Side-chain choices for a minibinder against a bacterial TIR domain-containing protein

The target is a bacterial TIR domain-containing protein, possibly just one domain of the full chain. The site combines an exposed strand, a short, largely hydrophobic helix and the loops around them. Every structure and effect on binding described here is a prediction model's estimate, presumably sensible but not measured.

Target sequence: MKRVFFSYSHADEDLRDQLEVQLSMLKRQGLIEAWHDRRIGAGNEIDGSIDVNMESSSIILLLVSPDFLASDYCYDREMTRAMERHKDGSAKVIPVILRPCDWHNAPFGKLMAVPKDGKPITMWPDPDSAFLEVARAVREVVGEASSPSLEYKAKASGHDELPVDPIEKPRSSNLRIKKEFSERDKDKFKVQTFEYMAKFFENSLDELERRNDGIECDFRQVDANRFTASIYQHGNAVARCTVFLGGDRFTGQGISFVHGETTESNSYNESISVAADEIEMYLTSFGMSAIFGGDEQKLSKQGAAELYWSLLIQPLQG

Starting binder, 63 residues: SEIRITLGQMTIIVDENNRTTIEAPKGYKLTERQIRKIAKNLAMITAVSEEEQVRTIKRELAK

In silico complex, binder last:
């Protein structure tokens, strides 16, 4: 049996709780015996000490997000010690990418991250599937480290006398039921996605301008169903797009992307539509990437926004 | 009003009667998989079946 230690920002507590549900099966199967955590950023939680549970854990999950990276924890004594333990083989440090962020420059940036290929959990249409991949990675690490000799002897002396907190009420983690999504549900999801994209583009254009001398950006919310983005380099427009909901014959179809500025709703280069299965609503794309690329992917709102952003910014990235 | 979908060198046009035409360079080719992706999307937009859209796309690209 192995002990697991989480480090996470307080801003990610909901995502941390969802991961714990998926890991509960490993505990029930006897593959892990306990887990403990370090919660970051709620008041003065970091005092420079090293948690004894981190020292005694075989598996250390770093729940990585922009808030996690913004904390001093990434350079604290506890993080340094965790990385030393990883290098000497006494623990396995696994970065779990919760939300999109620049984690490759952190001290753990060279480690193999989960979910698969470091795709942030929030970009998955079904976060439970992403957390399941994390649980599978933990299971594999437990299997590789299932040499029962030294670690179990050390843990046998400290065994299951762990503190105080009773296991929360026993229950199944298999709580999903088959769902049906109404037309109204899909219409709401579409509008929410468009509103998310508008904020995503506005914030991304502001940041692009702030970080790059000679770059000026304009975001314009034209109406409730349309926004435009323009990027200027030395006063000359180098990229423009229009993103709009609906259209005459595509009413209720999706969210369209067009290169350039237009007031018309009868053309597009890329389209995103709402779809659903028995578990969730998600987004699918139609355009150059879907037709000439690999297999279709289920997209979250953030994944869809990233797709459209990439179409706008690609000419600037050469 | 017609609908225009621009996919690189190819433009798919759906007129007001749900008839599909394609503007592309002479000899432009798509794989069967690519044709089916397009046909599936056009079937959702029009009252024309996916299989009929496959036939239409192949005819239009053969011009």
């Amino acid at each position: 049996m192995k002990r697991v230690f989480f480090s996470y920002s307080h801003a990610d507590e909901d995502l941390r709780d969802q991961l714990e549900v998926q890991l509960s099966m490993l505990k029930r199967q006897g593959l892990i015996e306990a887990w403990h955590d370090r919660r970051i950023g709620a008041g003065n939680e970091i005092d420079g000490s090293i948690d004894v549970n981190m020292e005694s854990s075989s598996i250390i999950l770093l729940l990585v997000s922009p808030d996690f990276l913004a904390s001093d924890y990434c350079y604290d004594r506890e993080m340094t010690r965790a990385m030393e333990r990883h290098k000497d083989g006494s623990a396995k440090v696994i970065p779990v990418i919760l939300r999109p962020c620049d984690w490759h420059n952190a001290p753990f940036g060279k480690l193999m991250a989960v979910p698969k290929d470091g795709k942030p959990i929030t970009m998955w249409p079904d976060p439970d599937s992403a957390f399941l991949e994390v649980a599978r990675a933990v299971r594999e690490v437990v299997g590789e480290a299932s040499s029962p000799s030294l670690e179990y002897k050390a843990k046998a002396s400290g065994h299951d006398e762990l503190p105080v907190d009773p296991i929360e009420k026993p229950r199944s983690s298999n709580l999903r039921i088959k769902k049906e999504f109404s037309e109204r549900d899909k219409d709401k999801f579409k509008v929410q996605t468009f509103e998310y994209m508008a904020k995503f583009f506005e914030n991304s254009l502001d940041e692009l301008e702030r970080r790059n001398d000679g770059i000026e950006c304009d975001f314009r919310q034209v109406d409730a169903n349309r926004f435009t983005a323009s990027i200027y380099q030395h006063g000359n427009a180098v990229a423009r797009c229009t993103v709009f909901l609906g259209g005459d014959r595509f009413t209720g179809q999706g969210i369209s992307f067009v290169h350039g500025e237009t007031t018309e709703s009868n053309s597009y280069n890329e389209s995103i539509s709402v779809a659903a299965d028995e578990i969730e609503m998600y987004l699918t794309s139609f355009g150059m990437s879907a037709i000439f690329g690999g297999d279709e992917q289920k997209l979250s709102k953030q994944g869809a926004a990233e797709l459209y952003w990439s179409l706008l910014i690609q000419p600037l990235q050469g | 009003s017609e609908i225009r979908i621009t996919l690189g060198q190819m433009t798919i046009i759906v007129d007001e009667n749900n008839r599909t035409t394609i503007e592309a360079p002479k000899g432009y080719k798509l794989t069967e998989r690519q044709i089916r992706k397009i046909a599936k999307n056009l079937a959702m937009i029009t009252a024309v079946s996916e299989e009929e859209q496959v036939r239409t796309i192949k005819r239009e690209l053969a011009k």

The binder's first strand pairs with the target backbone along Asn266 to Asn269. Its first helix lies against target Phe286, Ile291 and Phe292, and several binder residues meet the target loop that carries Arg249 and Phe250. Each mutant is compared with the parent sequence, meaning the best design up to that point.

1. T6Y changes a threonine in the binder's first strand whose backbone hydrogen-bonds to target Tyr268 and Asn269. The calculation favors this mutant, and it becomes the parent sequence. Tyr6 keeps the pairing with Tyr268 and rests against target Ser267 and Asn269, while binder Arg33 gains a hydrogen bond to the backbone of target Gly294. The ring probably helps by covering more of the neighboring strand than threonine can.

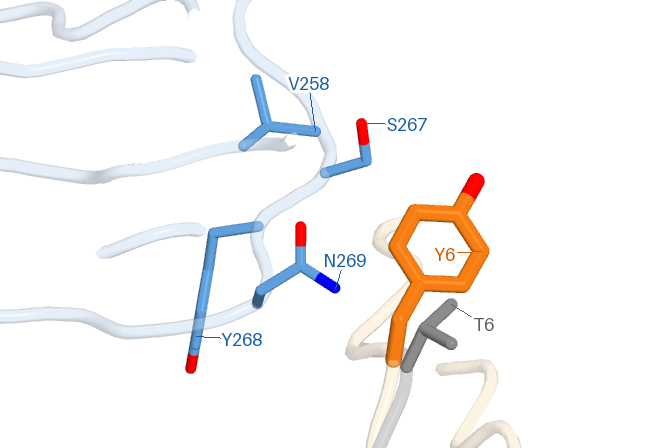
T6Y beside target Ser267, Tyr268 and Asn269, with the old side chain in gray, the new one in orange and target residues in blue. Only one of the repeated predictions is pictured each time, with dashes for its possible hydrogen bonds; the text follows the consensus of the predictions, so the two can differ.

2. Q34W replaces a glutamine in the binder's first helix that lies against target Ile291 and Phe292. Computed binding goes down, so Gln34 stays. Tryptophan keeps those partners and adds target Ala290, but binder Arg33 loses a hydrogen bond to the backbone of target Gly293. The bulky ring may disturb the way this end of the helix meets the target loop.

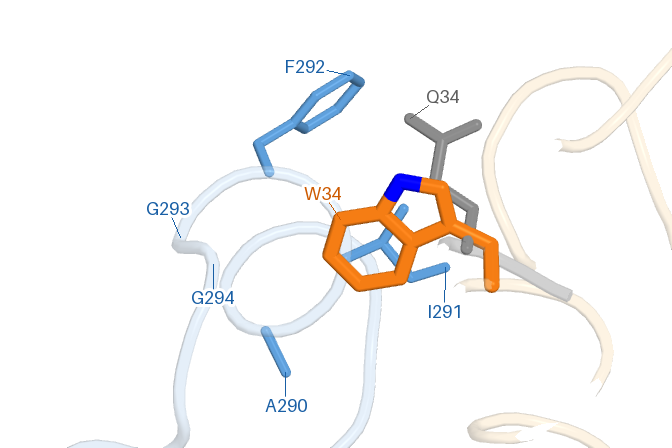
Q34W with the target stretch from Ala290 to Gly294.

3. N41W acts further along the same helix, where asparagine touches target Phe286. The modelled interaction is essentially unchanged, and the edit is not kept. Trp41 still touches Phe286, reaches target Ser271 and hydrogen-bonds to target Tyr268. These added contacts do not explain the flat result, though the cost of fitting so large a ring might offset them.

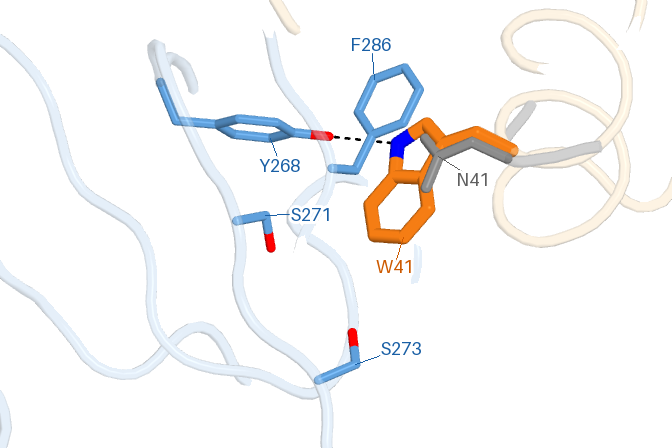
N41W among target Tyr268, Ser271, Ser273 and Phe286.

4. L7Y puts an aromatic ring in place of a first-strand leucine that sits against target Gly287 and Ile291. The mutant is disfavored by the calculation and dropped. Tyr7 additionally reaches target Met288 and Phe292, but contacts shift across the interface. Binder Asn41 gains a hydrogen bond to the target backbone, and binder Met44 and Ile45 pick up target Phe250. Meanwhile binder Ile3, Ile5 and Arg33 lose contact with target Phe250, Phe286 and Gly293, respectively. Tyrosine seems too large to fit without unsettling its neighbors.

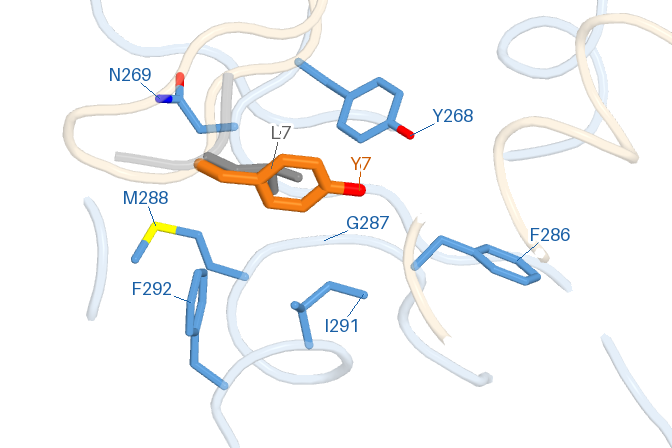
L7Y near target Phe286, Gly287, Met288, Ile291 and Phe292.

5. Y28Q alters a binder loop tyrosine that only grazes target Phe292. Computed binding holds steady, and the parent sequence keeps Tyr28. Glutamine makes no consistent contact with the target, which suggests that the ring contributes little to the interface.

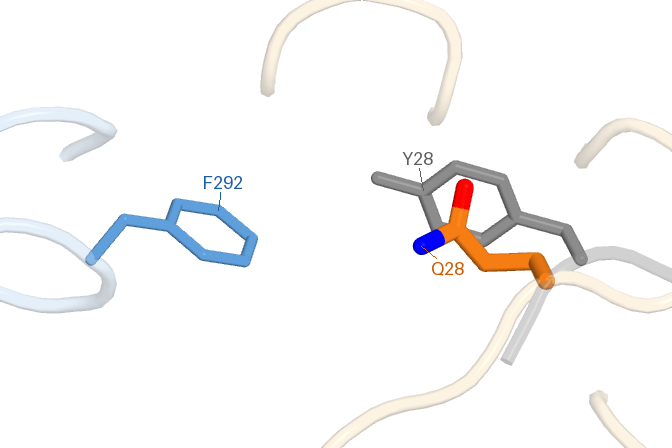
Y28Q shown with target Phe292.

6. N41H returns to the helix asparagine that touches target Phe286. The modelled interaction gets much stronger, and the parent sequence is now T6Y+N41H. His41 hydrogen-bonds to target Tyr268 and nestles against both Tyr268 and Phe286. Elsewhere, binder Leu7 takes over from Ile5 in touching Phe286, and binder Arg33 loses its hydrogen bonds to the backbone of target Gly293 and Gly294. Tryptophan also bonds to Tyr268, so that bond alone is unlikely to explain the gain. More plausibly, the compact histidine ring supplies it while also fitting well against both aromatic residues.

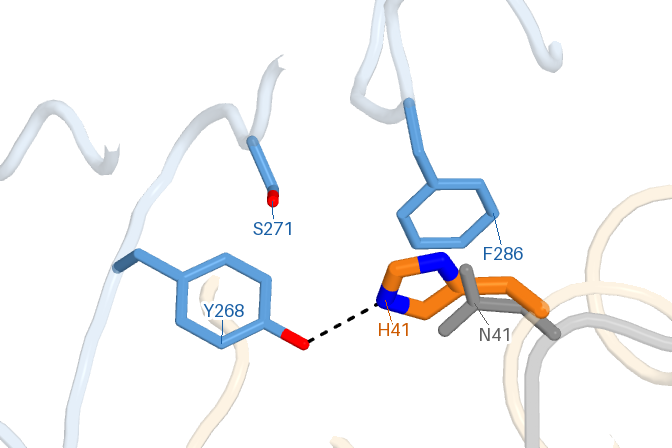
N41H alongside target Tyr268, Ser271 and Phe286.

7. L7I moves the branch point of the leucine that now contacts target Phe286, Gly287 and Ile291. The calculation has no real preference, so Leu7 remains. Isoleucine holds the same partners and adds target Met288, while binder Ile3 loses touch with target Thr251. This patch appears to accept either shape of a medium-sized aliphatic side chain.

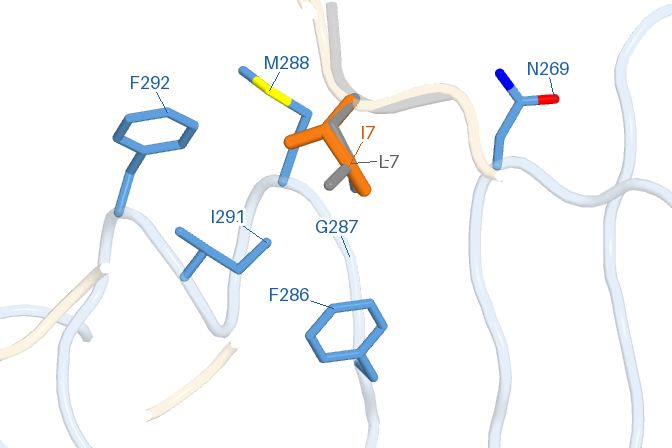
L7I, with the old binder laid onto the new pose, near target Phe286, Gly287, Met288 and Ile291.

8. I3L changes an isoleucine early in the first strand, which in the parent sequence touches target Thr251. Computed binding goes up, and the edit is carried forward to give I3L+T6Y+N41H. Leu3 lies against target Phe250, Asn266 and Tyr268. Binder Val14 also gains contact with Phe250, and the backbone of binder Glu16 bonds to target Arg249, although binder Glu2 gives up its backbone bond to Asn266. Branching further from the backbone probably lets leucine bridge the target's loop and strand.

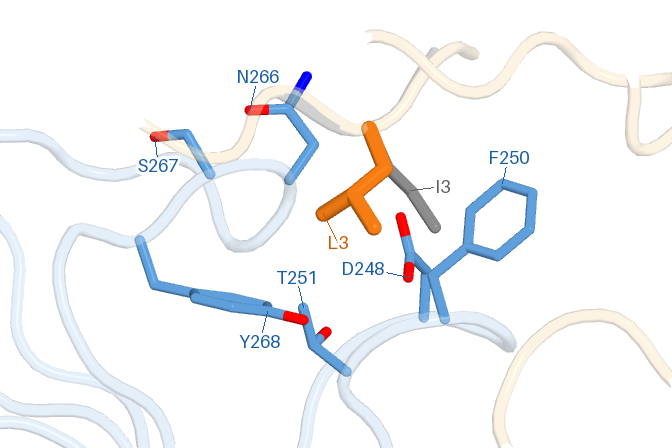
I3L surrounded by target Phe250, Thr251, Asn266 and Tyr268.

9. I5V shortens a first-strand isoleucine that touches target Tyr268 and Phe286. The modelled interaction stays about level, and Ile5 is retained. Valine keeps Tyr268 but no longer reaches Phe286. That contact may be dispensable because binder Leu7, Ile38 and His41 also cover the ring.

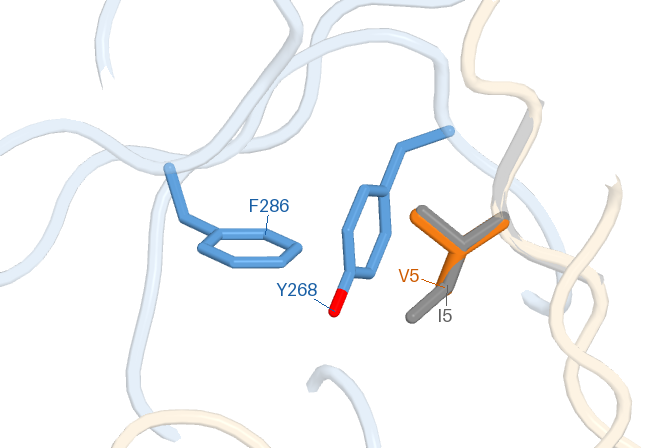
I5V next to target Tyr268 and Phe286.

10. L3K introduces a charge where leucine meets target Phe250, Asn266 and Tyr268. The modelled interaction gets weaker, leaving the parent sequence as it is. Lysine touches only Phe250. Binder Val14 loses that ring, and binder Glu16 and Asn18 lose their hydrogen bonds to target Arg249, although binder Glu2 regains Asn266 and binder Ile45 reaches Phe250. A flexible, charged chain probably fills this space poorly, and it may also repel Arg249.

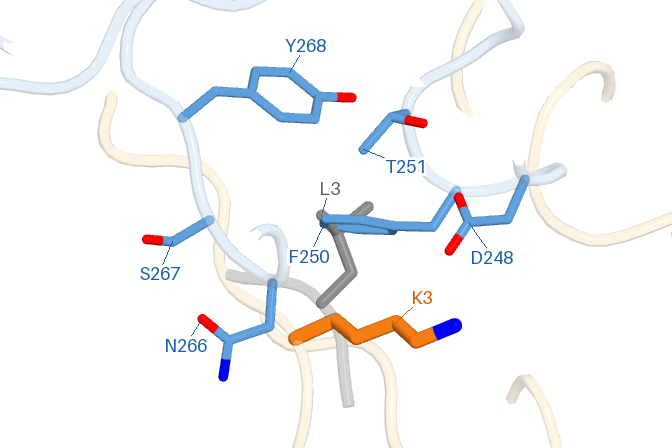
L3K with target Asp248, Phe250, Asn266 and Tyr268.

11. L7K places lysine at the leucine that rests on target Phe286, Gly287 and Ile291. Computed binding goes down sharply, and the edit is discarded. Lys7 still touches Gly287 and Ile291 and hydrogen-bonds to the backbone of target Asn269, but both it and binder Ile38 are out of contact with Phe286. The likely cost is burying a charge in a hydrophobic patch, which the new bond cannot repay.

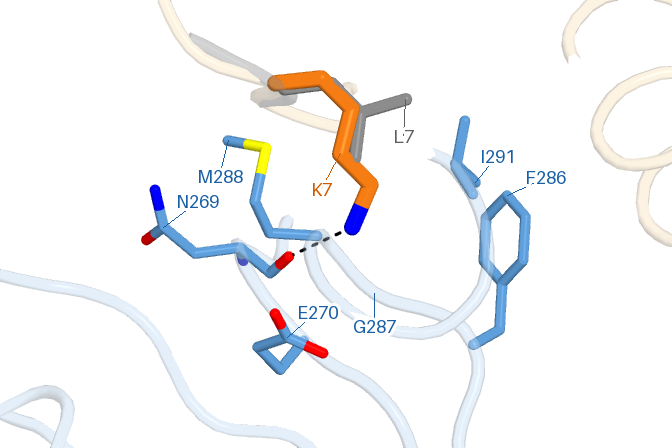
L7K near target Asn269, Phe286, Gly287 and Ile291.

12. L3V swaps in a smaller hydrophobic residue for the leucine touching target Phe250, Asn266 and Tyr268. The calculation disfavors it, so Leu3 stays. Valine retains only Phe250, while the backbone of binder Glu2 bonds to Asn266 again. Like isoleucine, valine branches close to the backbone, and it seems to lack the reach to engage the target strand as well as the loop.

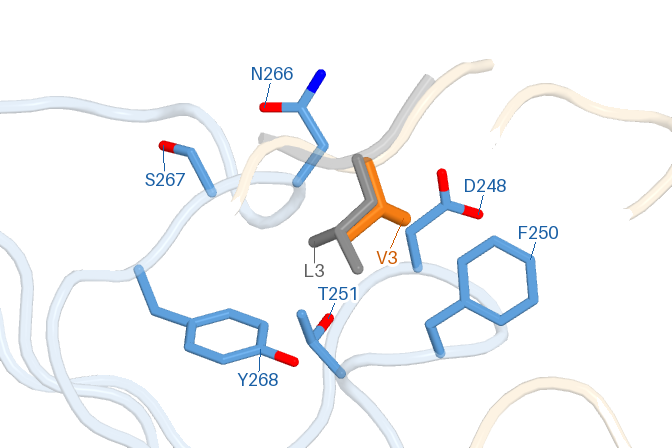
L3V beside target Phe250, Thr251, Asn266 and Tyr268.

13. D15N removes the charge from an aspartate in the binder's second strand, now only in marginal contact with target Arg249 and Phe250. Computed binding hardly moves, and the edit is not adopted. Asparagine is just as peripheral, so the negative charge apparently does little for the interface.

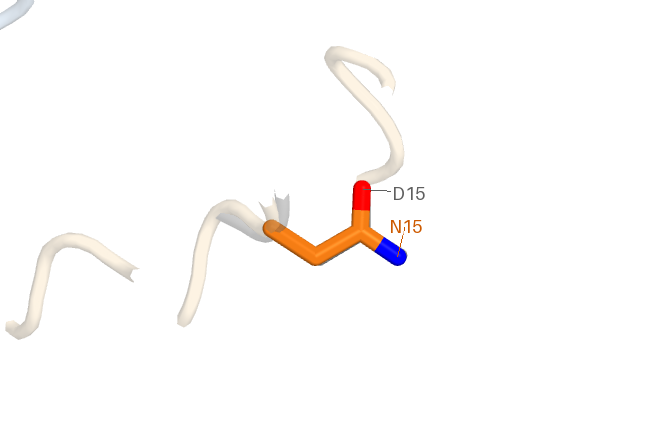
D15N on the binder, with no target residue close enough to be drawn.

14. N18I replaces an asparagine in the binder's third strand that hydrogen-bonds to target Arg249. Mutant and parent sequence come out about even in the calculation, and Asn18 is kept. Isoleucine loses the bond but leans on target Arg249 and Phe250, plausibly trading a polar contact for nonpolar packing of similar value.

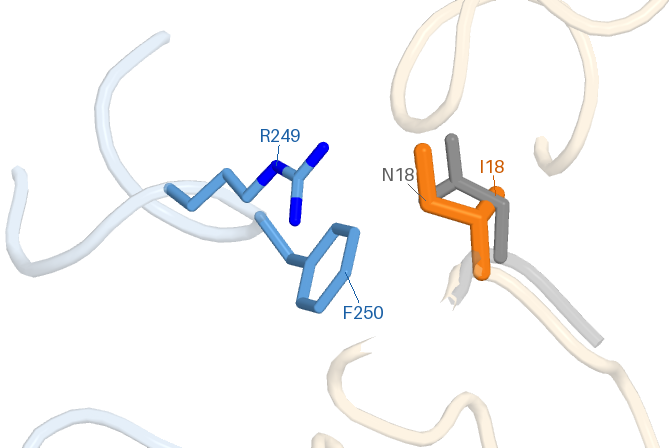
N18I with target Arg249 and Phe250.

15. E2L changes a glutamate near the binder's N-terminus that only brushes target Asn266. There is no appreciable change in the modelled interaction, so Glu2 remains. Leucine makes the same glancing contact, and presumably finds no hydrophobic surface to cover.

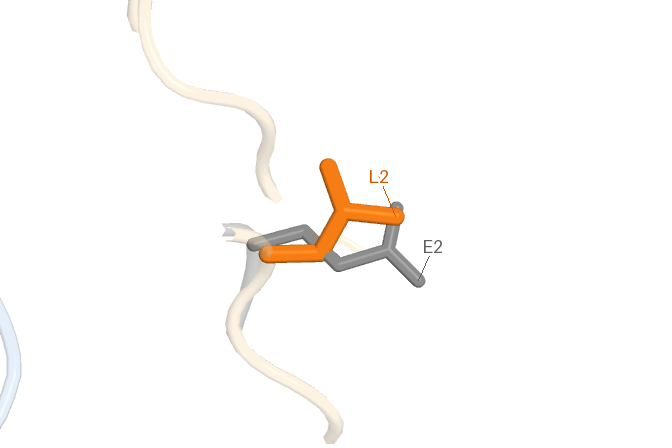
E2L on the binder, with no target residue near enough to appear.

The best design in the series is I3L+T6Y+N41H. The calculation favors it over the start by a large margin, and its interface is predicted with confidence.

Final binder: SELRIYLGQMTIIVDENNRTTIEAPKGYKLTERQIRKIAKHLAMITAVSEEEQVRTIKRELAK

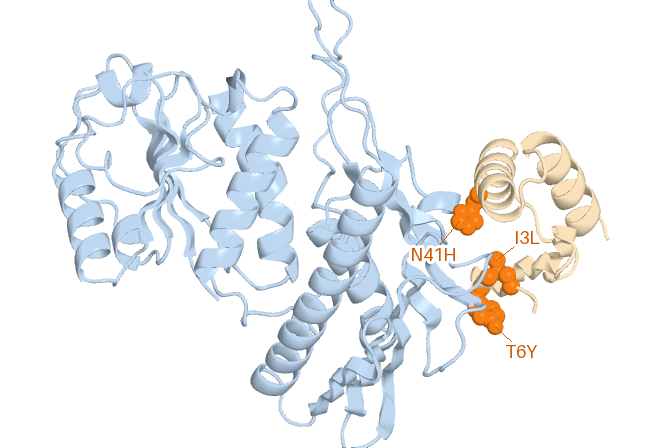
The whole final complex, with the target in pale blue, the binder in pale orange and the side chains that differ from the start as orange spheres.

For this target, the predictions favor a binder strand paired with the backbone of target Asn266 and Tyr268, next to a helix covering target Phe286, Ile291 and Phe292. The largest predicted gain comes from histidine at binder position 41, a compact ring that bonds to target Tyr268 and touches Phe286. Binder position 3 does best with leucine, which spans target Phe250 and Tyr268, and position 6 prefers tyrosine to threonine over target Ser267 and Asn269. Binder position 7 suits leucine or isoleucine, and position 5 accepts isoleucine or valine.

In the final model, binder Leu30, Gln34 and Ile38 cover the hydrophobic patch, binder Arg33 and Lys37 bond to the target backbone around Gly293 and Gly294, and Arg33 forms a salt bridge with target Asp295. Of these binder residues only Gln34 is varied, so the preferences of the others remain open.

The predictions argue against lysine at binder positions 3 and 7, valine or isoleucine at 3, tyrosine at 7 and tryptophan at 34. The edits tried at peripheral positions 2, 15, 18 and 28 make little computed difference. Fit appears to matter more than bulk, since larger side chains at 7, 34 and 41 can reach additional target residues without improving predicted binding.